The target was the copper-sensing transcriptional repressor CsoR from Eubacteriales.

Target sequence: MNSDKQKALQTLKTCRGQVEAIIKMLEDERYCIDISNQIIAAQGLLKKANKLILTQHMHHCLKEAASNEVERDVKIEEVVGIVNKLIDK

Starting minibinder: NEEEEEEKKKLKEEIFNKILFLLSKLKNVLEAEADISGDEEESEEEKELEKEEKEIASEIMFLLKKLIDL

This is the structural model for those sequences.
């Protein structure tokens, strides 16, 4: 696994640990707002991991588009679609 | 003509390389965001990183549109 994917993987593993902690908070009947805040933090980790994965994919697609004219336009449109998702979210 | 086509190829290559550089910069910003703990997720540092993320993404979009128009 290359170093770019290692950061995304580590972020997902951290998110897994937070979800397990949230389950325990719910089982312990902790205050619901505290549980909700931890859920929101876990959602943030999933977003960060997804952005890392998509950014690596865009880099790969654009390198292929620069060196392979056969699929160039398809790869460029895929990158445009991913960038639009990053700007909106 | 062939001179204009060669200049367009060179310009396209320069834009591709700039977008690749910006994607590497974006990766660094996203990694910094991922390192921020839950206590700091509403911090001014996190908000500045998110602003930088969106600015880089917008610049990438501008360059992609320029590349498409060539």
């Amino acid at each position: 696994m290359n170093s770019d994917k290692q950061k995304a993987l580590q972020t997902l593993k951290t998110c897994r640990g937070q979800v397990e902690a949230i389950i325990k908070m719910l089982e312990d009947e902790r205050y619901c707002i505290d549980i909700s805040n931890q859920i929101i933090a876990a959602q943030g980790l999933l977003k960060k991991a997804n952005k890392l994965i998509l950014t690596q994919h865009m880099h790969h697609c654009l390198k292929e588009a620069a060196s392979n004219e056969v699929e160039r336009d398809v790869k460029i449109e895929e990158v445009v679609g991913i960038v639009n998702k990053l700007i909106d979210k | 003509n062939e001179e204009e086509e060669e200049e367009k190829k060179k310009l396209k290559e320069e834009i591709f390389n700039k977008i690749l550089f910006l994607l590497s910069k974006l990766k660094n910003v996203l990694e910094a965001e991922a390192d921020i703990s839950g206590d700091e997720e509403e911090s001014e540092e996190e908000k500045e990183l998110e602003k930088e993320e969106k600015e880089i993404a917008s610049e990438i979009m501008f360059l992609l549109k320029k590349l498409i128009d060539l």

All structures and effects on binding were computed rather than measured, and they may be mistaken.

The first mutant carried E31H, in the binder's first helix, where the glutamate rested against target K7. Predicted binding was essentially unchanged, and the starting design remained the current lead. The histidine kept the K7 contact, reached target S3 and hydrogen-bonded to target D4, but binder L20 and L26 lost contacts farther along the helix. The gains and losses may have cancelled.

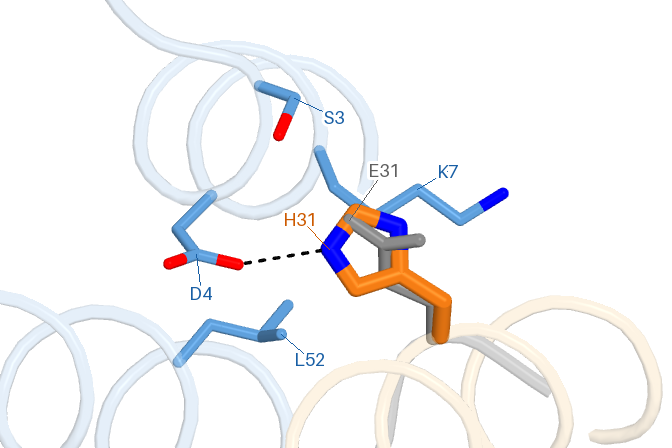
E31H near target S3, D4, K7 and L52, with the old side chain in gray, the new one in orange and target residues in blue. The close-ups each come from a single predicted structure, whose polar contacts are dashed; the discussion ignores those that don't recur across predictions.

S37A removed the hydroxyl from a serine in the binder's loop that had no consistent contact with the target. Computed binding went up, and this mutant became the current lead. The alanine lay against target K48, while binder E33 traded a backbone hydrogen bond to that lysine for a salt bridge, and binder E50 formed one too. Binder G38 also gained a backbone hydrogen bond to target Q18. A small nonpolar residue probably let the loop and nearby acids settle around the lysine.

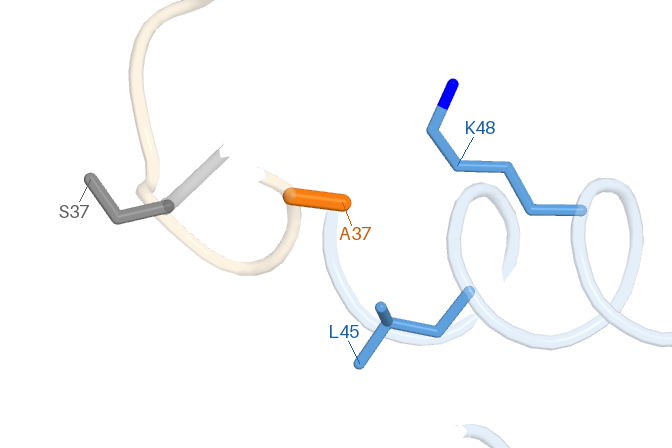
S37A beside target L45 and K48.

In the binder's second helix, E50N put a shorter, neutral amide in place of a glutamate paired with target K48. Predicted affinity fell, and the change was dropped. The asparagine still hydrogen-bonded to the lysine but could not offer an opposite charge, and binder E46 lost its own salt bridge to K48. Weaker charge pairing was the likely cost.

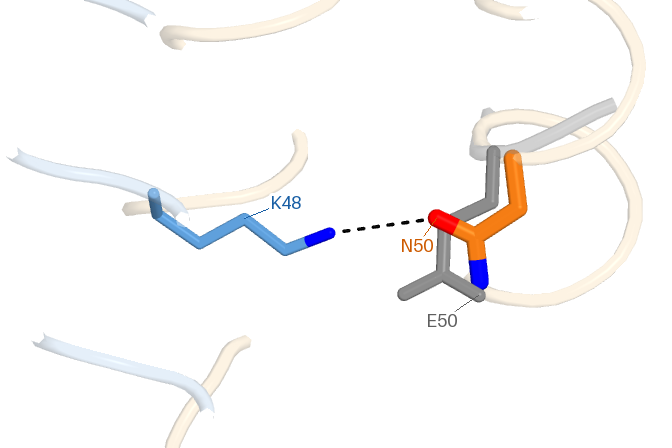
E50N with target K48.

E46P replaced another second-helix glutamate that formed a salt bridge with target K48. The change was predicted to be damaging, and the mutant could not be placed reliably on the target. Proline removes both the negative charge and the backbone NH used in helical hydrogen bonding, so either loss could have mattered.

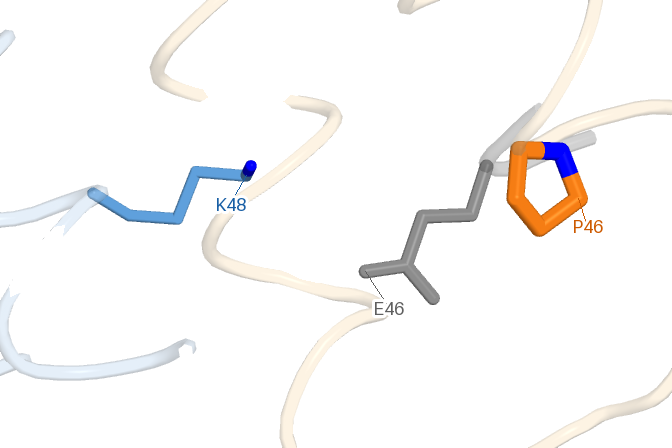
E46P and target K48.

Binder L30, in the first helix, nestled against target K51, L52 and T55. With L30P, predicted binding was greatly reduced, and no dependable binding arrangement emerged. A proline within this helix probably distorted the backbone that presented a whole row of side chains to the target.

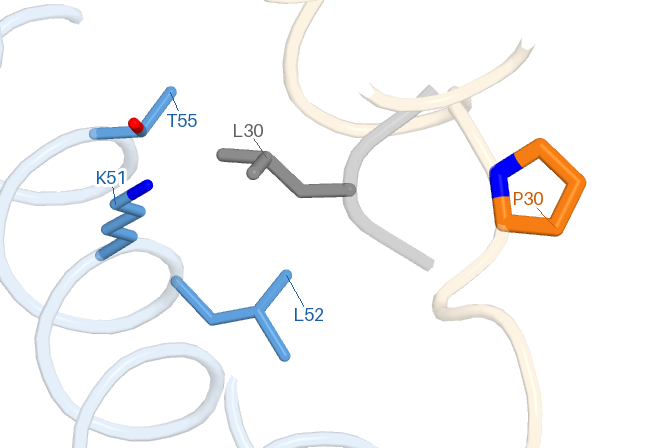
L30P laid onto the earlier design's pose, with target K51, L52 and T55.

The same substitution near the binder's C terminus, L67P, altered a leucine that touched target I76. It was predicted to be tolerated, although it did not displace the current lead. The proline made no lasting target contact, and binder L30 lost touch with target T55. Helix ends often fray anyway, which may explain why proline cost so little here.

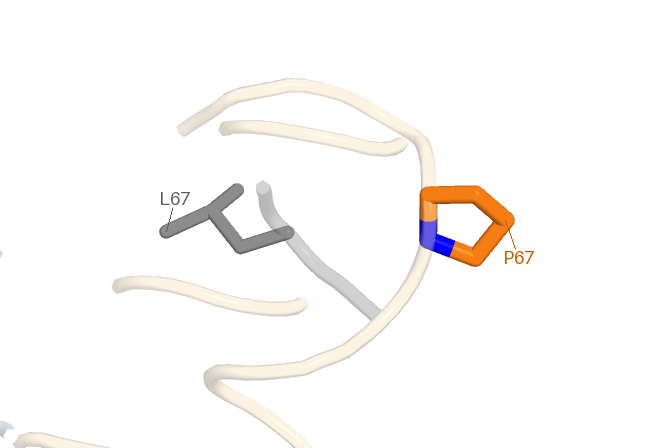
L67P, with the old binder laid onto the new pose and no target residue near enough to draw.

L26S exchanged a first-helix leucine lying against target T55 for a small polar residue. Computed binding went down, and the binder's position on the target became uncertain. Serine offers little nonpolar surface and favors helices less than leucine does, so it may have weakened both the contact and the helix behind it.

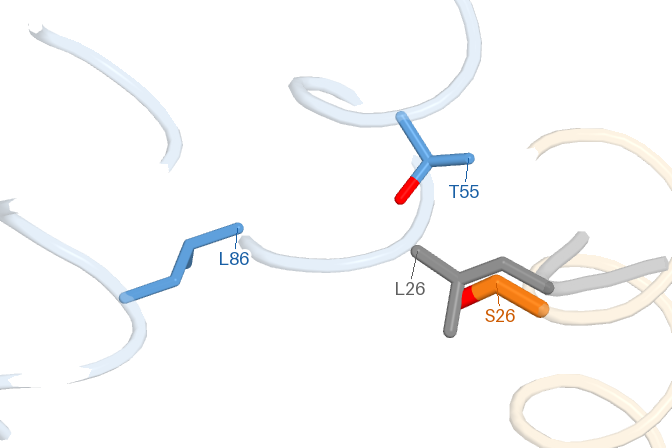
L26S near target T55 and L86.

Earlier in the first helix, K12R changed a lysine that had no persistent target partner in the current lead. Predicted affinity rose, and the change was carried forward with S37A. The arginine sat close to target R72, a like charge, while binder M61 lost a contact with target I87. These contacts did not explain the gain.

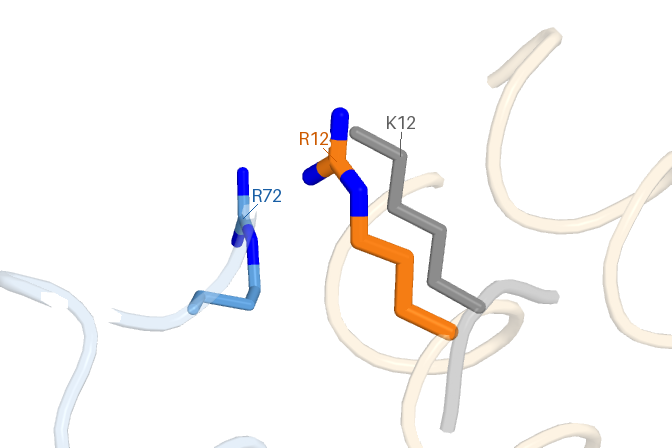
K12R with target R72.

I60Y introduced a large aromatic residue into the second helix, where isoleucine had only grazed target V83. Predicted affinity fell sharply, and the modelled complex was unreliable. A position with so little target contact may mainly serve the packing between the binder's helices, and there may have been no room for a tyrosine ring and its hydroxyl.

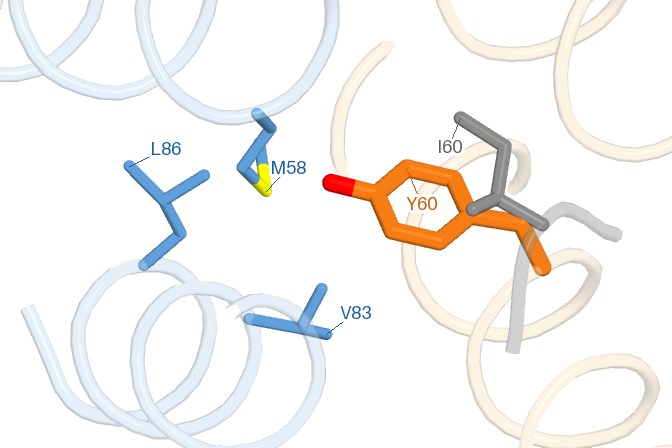
I60Y among target M58, V83 and L86.

In the binder's loop, E40F replaced a glutamate that touched target N37 and Q38 and hydrogen-bonded to the latter. Predicted binding was improved, and the current lead now carried S37A, K12R and E40F. The phenylalanine gave up Q38, stayed against N37 and reached target I40. Covering that hydrophobic side chain was probably worth more than a hydrogen bond for which water could compete.

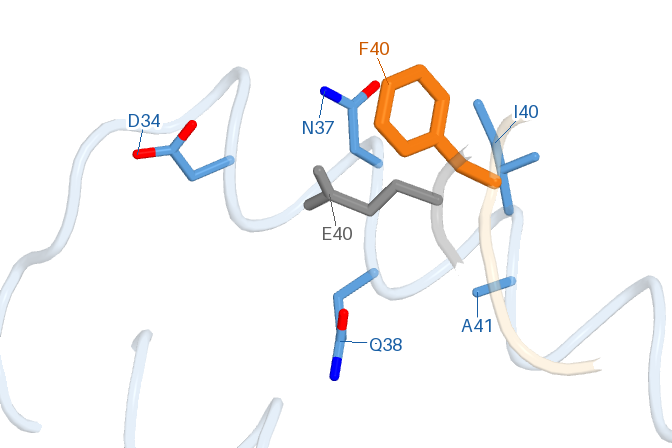
E40F with target D34, N37, Q38, I40 and A41.

E33I placed a branched hydrophobic residue in the first helix, where the glutamate both lay along target K48 and formed a salt bridge with it. Computed binding went down steeply. The isoleucine still touched the lysine, but the salt bridge was gone, suggesting that this site depended on complementary charge more than on simple contact.

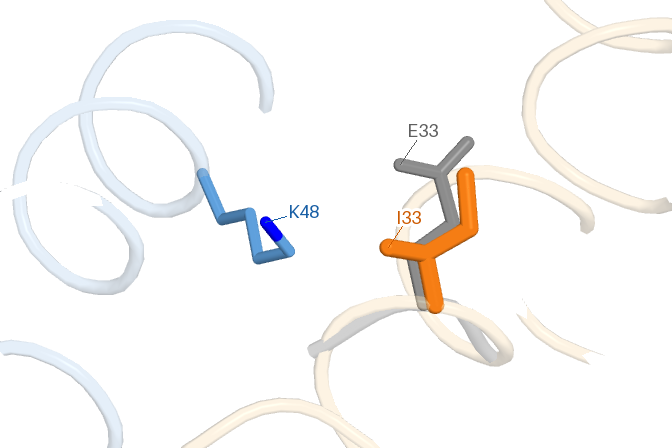
E33I beside target K48.

Binder L20 met target L62 and K63 from the first helix, and L20M gave it a longer, more flexible side chain. Predicted affinity held about level, so leucine was retained. The methionine kept target L62 and exchanged K63 for H59, apparently trading one nonpolar contact for another of similar value.

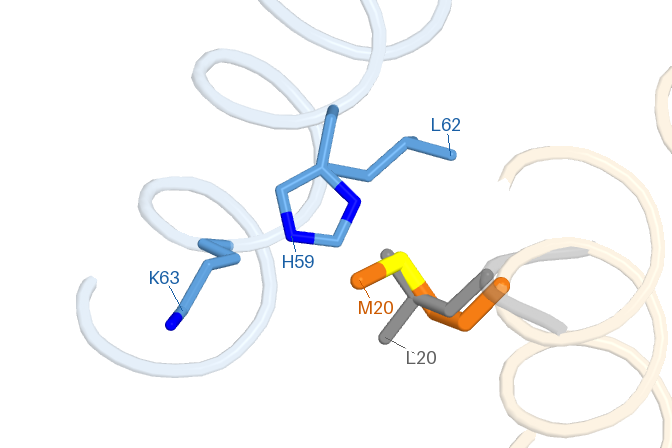
L20M with target H59, L62 and K63.

E31R reversed the charge of the binder glutamate next to target K7. This was predicted to be severely damaging. The arginine formed a salt bridge with target D4 but left K7, and binder L20 lost target K63. Histidine had also reached D4, yet it had stayed against K7, so arginine's length and full positive charge may have suited the neighborhood of that lysine poorly.

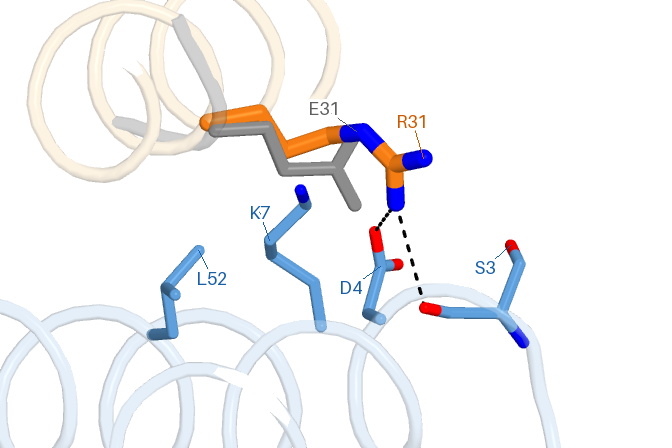
E31R near target S3, D4, K7 and L52.

L20I moved the branch point of the binder side chain that contacted target L62 and K63. Computed binding hardly moved, and the current lead stood. Isoleucine kept both partners. Elsewhere, binder E31 reached target L52, and binder E13 gained a salt bridge to target R72 while nearing the like-charged target E69. Together with the methionine mutant, this suggested that position 20 accepted hydrophobic residues of several shapes.

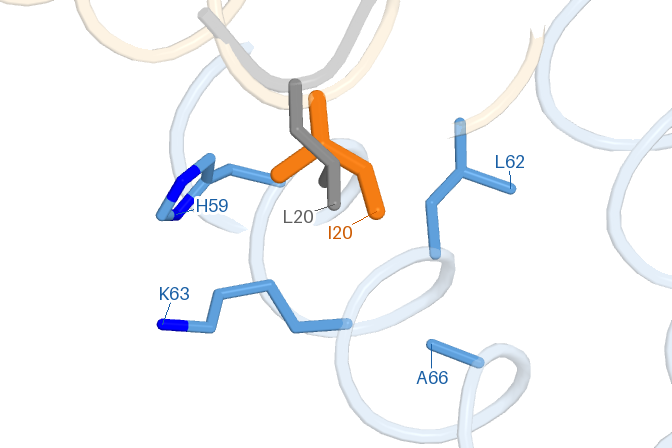
L20I with target H59, L62, K63 and A66.

In the second helix, L64R substituted arginine for a leucine seated against target V79 and V80. Predicted binding was reduced by a wide margin, with no trustworthy placement of the binder. Valines cannot compensate a buried charge, so the arginine probably could not occupy this hydrophobic patch without a heavy penalty for shedding water.

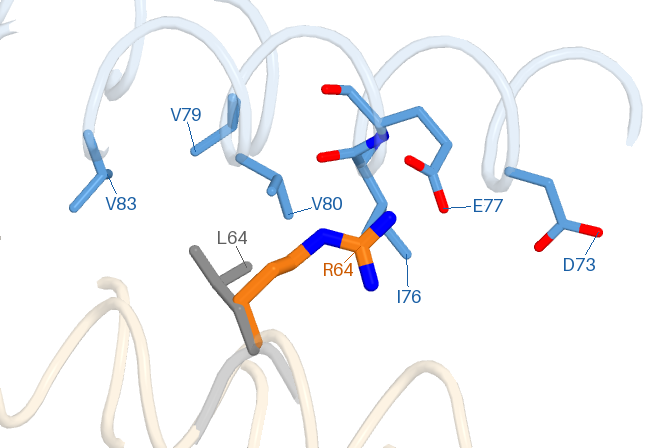
L64R laid onto the earlier design's pose, with target D73, I76, E77, V79, V80 and V83.

E46A trimmed a binder glutamate paired with target K48 down to a methyl group. Predicted affinity fell. The alanine had no stable target contact, and binder A34 and A37 lost their contacts with target K7 and K48, respectively. Since helix-friendly alanine was unfavorable just as proline had been, the missing salt bridge was the simplest explanation for both.

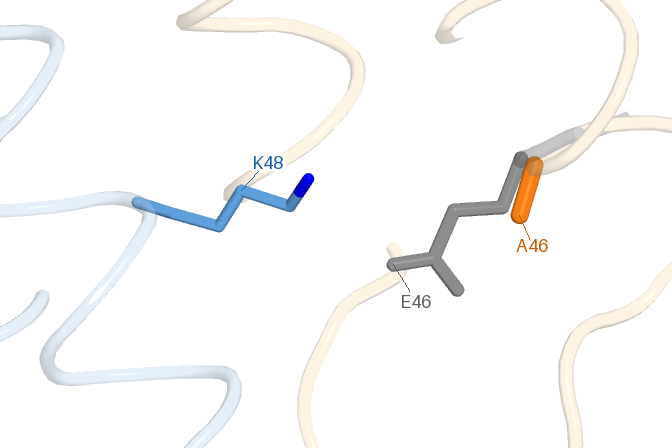
E46A and target K48.

A57L enlarged a second-helix alanine that only brushed target V83 and I87. The change was predicted to be advantageous and joined S37A, K12R and E40F in the current lead. The leucine fitted against target L86 and I87. Elsewhere, binder R12 came into contact with target R72, and binder G38 lost its hydrogen bond to target Q18. The larger side chain most likely filled hydrophobic space that alanine had left open.

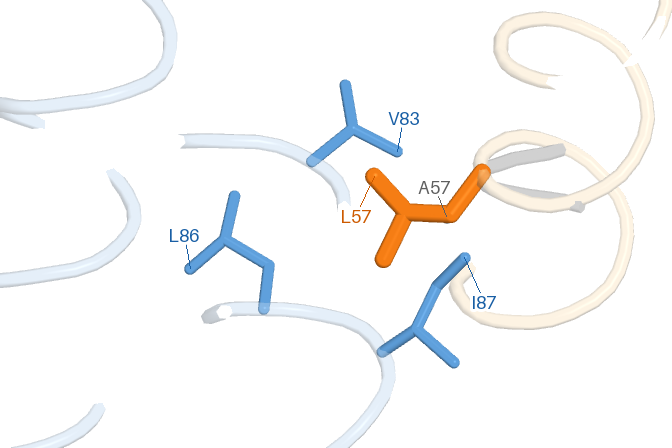
A57L with target V83, L86 and I87.

L30Q put a polar amide in place of the binder leucine that contacted target K51 and L52. Predicted binding was about unchanged, and the change was not kept. Glutamine preserved both contacts and hydrogen-bonded to target T55, while binder E33 gained a salt bridge to target K51 and binder L57 reached target V83. These additions may have offset the loss of hydrophobic character. This tolerance also supported the idea that proline at position 30 had acted through the backbone.

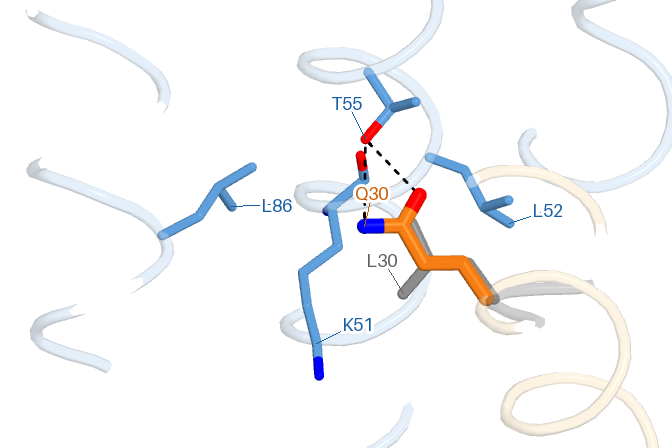
L30Q among target K51, L52, T55 and L86.

The best design overall combined K12R, S37A, E40F and A57L. Its predicted binding was greatly improved over the start, and its interface was modelled with confidence.

Final sequence: NEEEEEEKKKLREEIFNKILFLLSKLKNVLEAEADIAGDFEESEEEKELEKEEKEILSEIMFLLKKLIDL

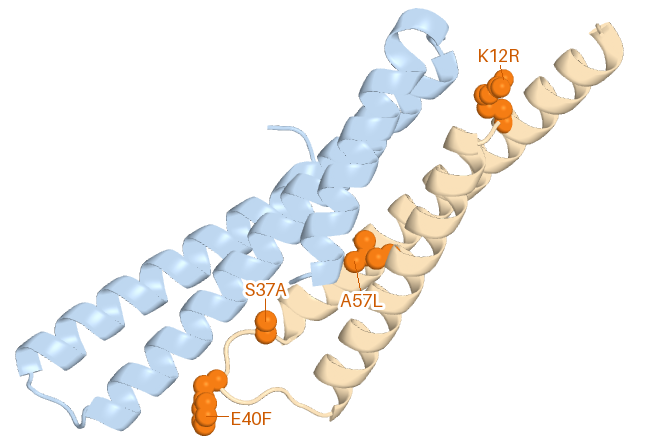
The whole final complex, with the target in pale blue, the binder in pale orange and the side chains changed from the start as orange spheres.

The predictions favored a binder whose two helices laid nonpolar side chains along the target's helical surface. On the first helix, binder F16, I19, L20, L23 and L26 covered the target from T55 to A66. On the second, binder L57, M61, L64 and I68 covered the target from I76 to I87, with leucine preferred over alanine at 57. The binder's loop did best with a small alanine at 37 and an aromatic ring at 40 that reached target I40. Target K48 called for acidic partners at binder positions 33, 46 and 50, and binder E53 and D35 paired with target K51 and K7, respectively. Arginine was favored at binder position 12, for no clear structural reason.

There was latitude at binder position 20 for other hydrophobic residues, at 30 for glutamine and at 67 even for proline. The predictions argued against removing any of the acids around target K48, placing arginine at binder position 31 or 64, shrinking binder L26 to serine, enlarging binder I60 to tyrosine, or interrupting the first helix with proline at position 30.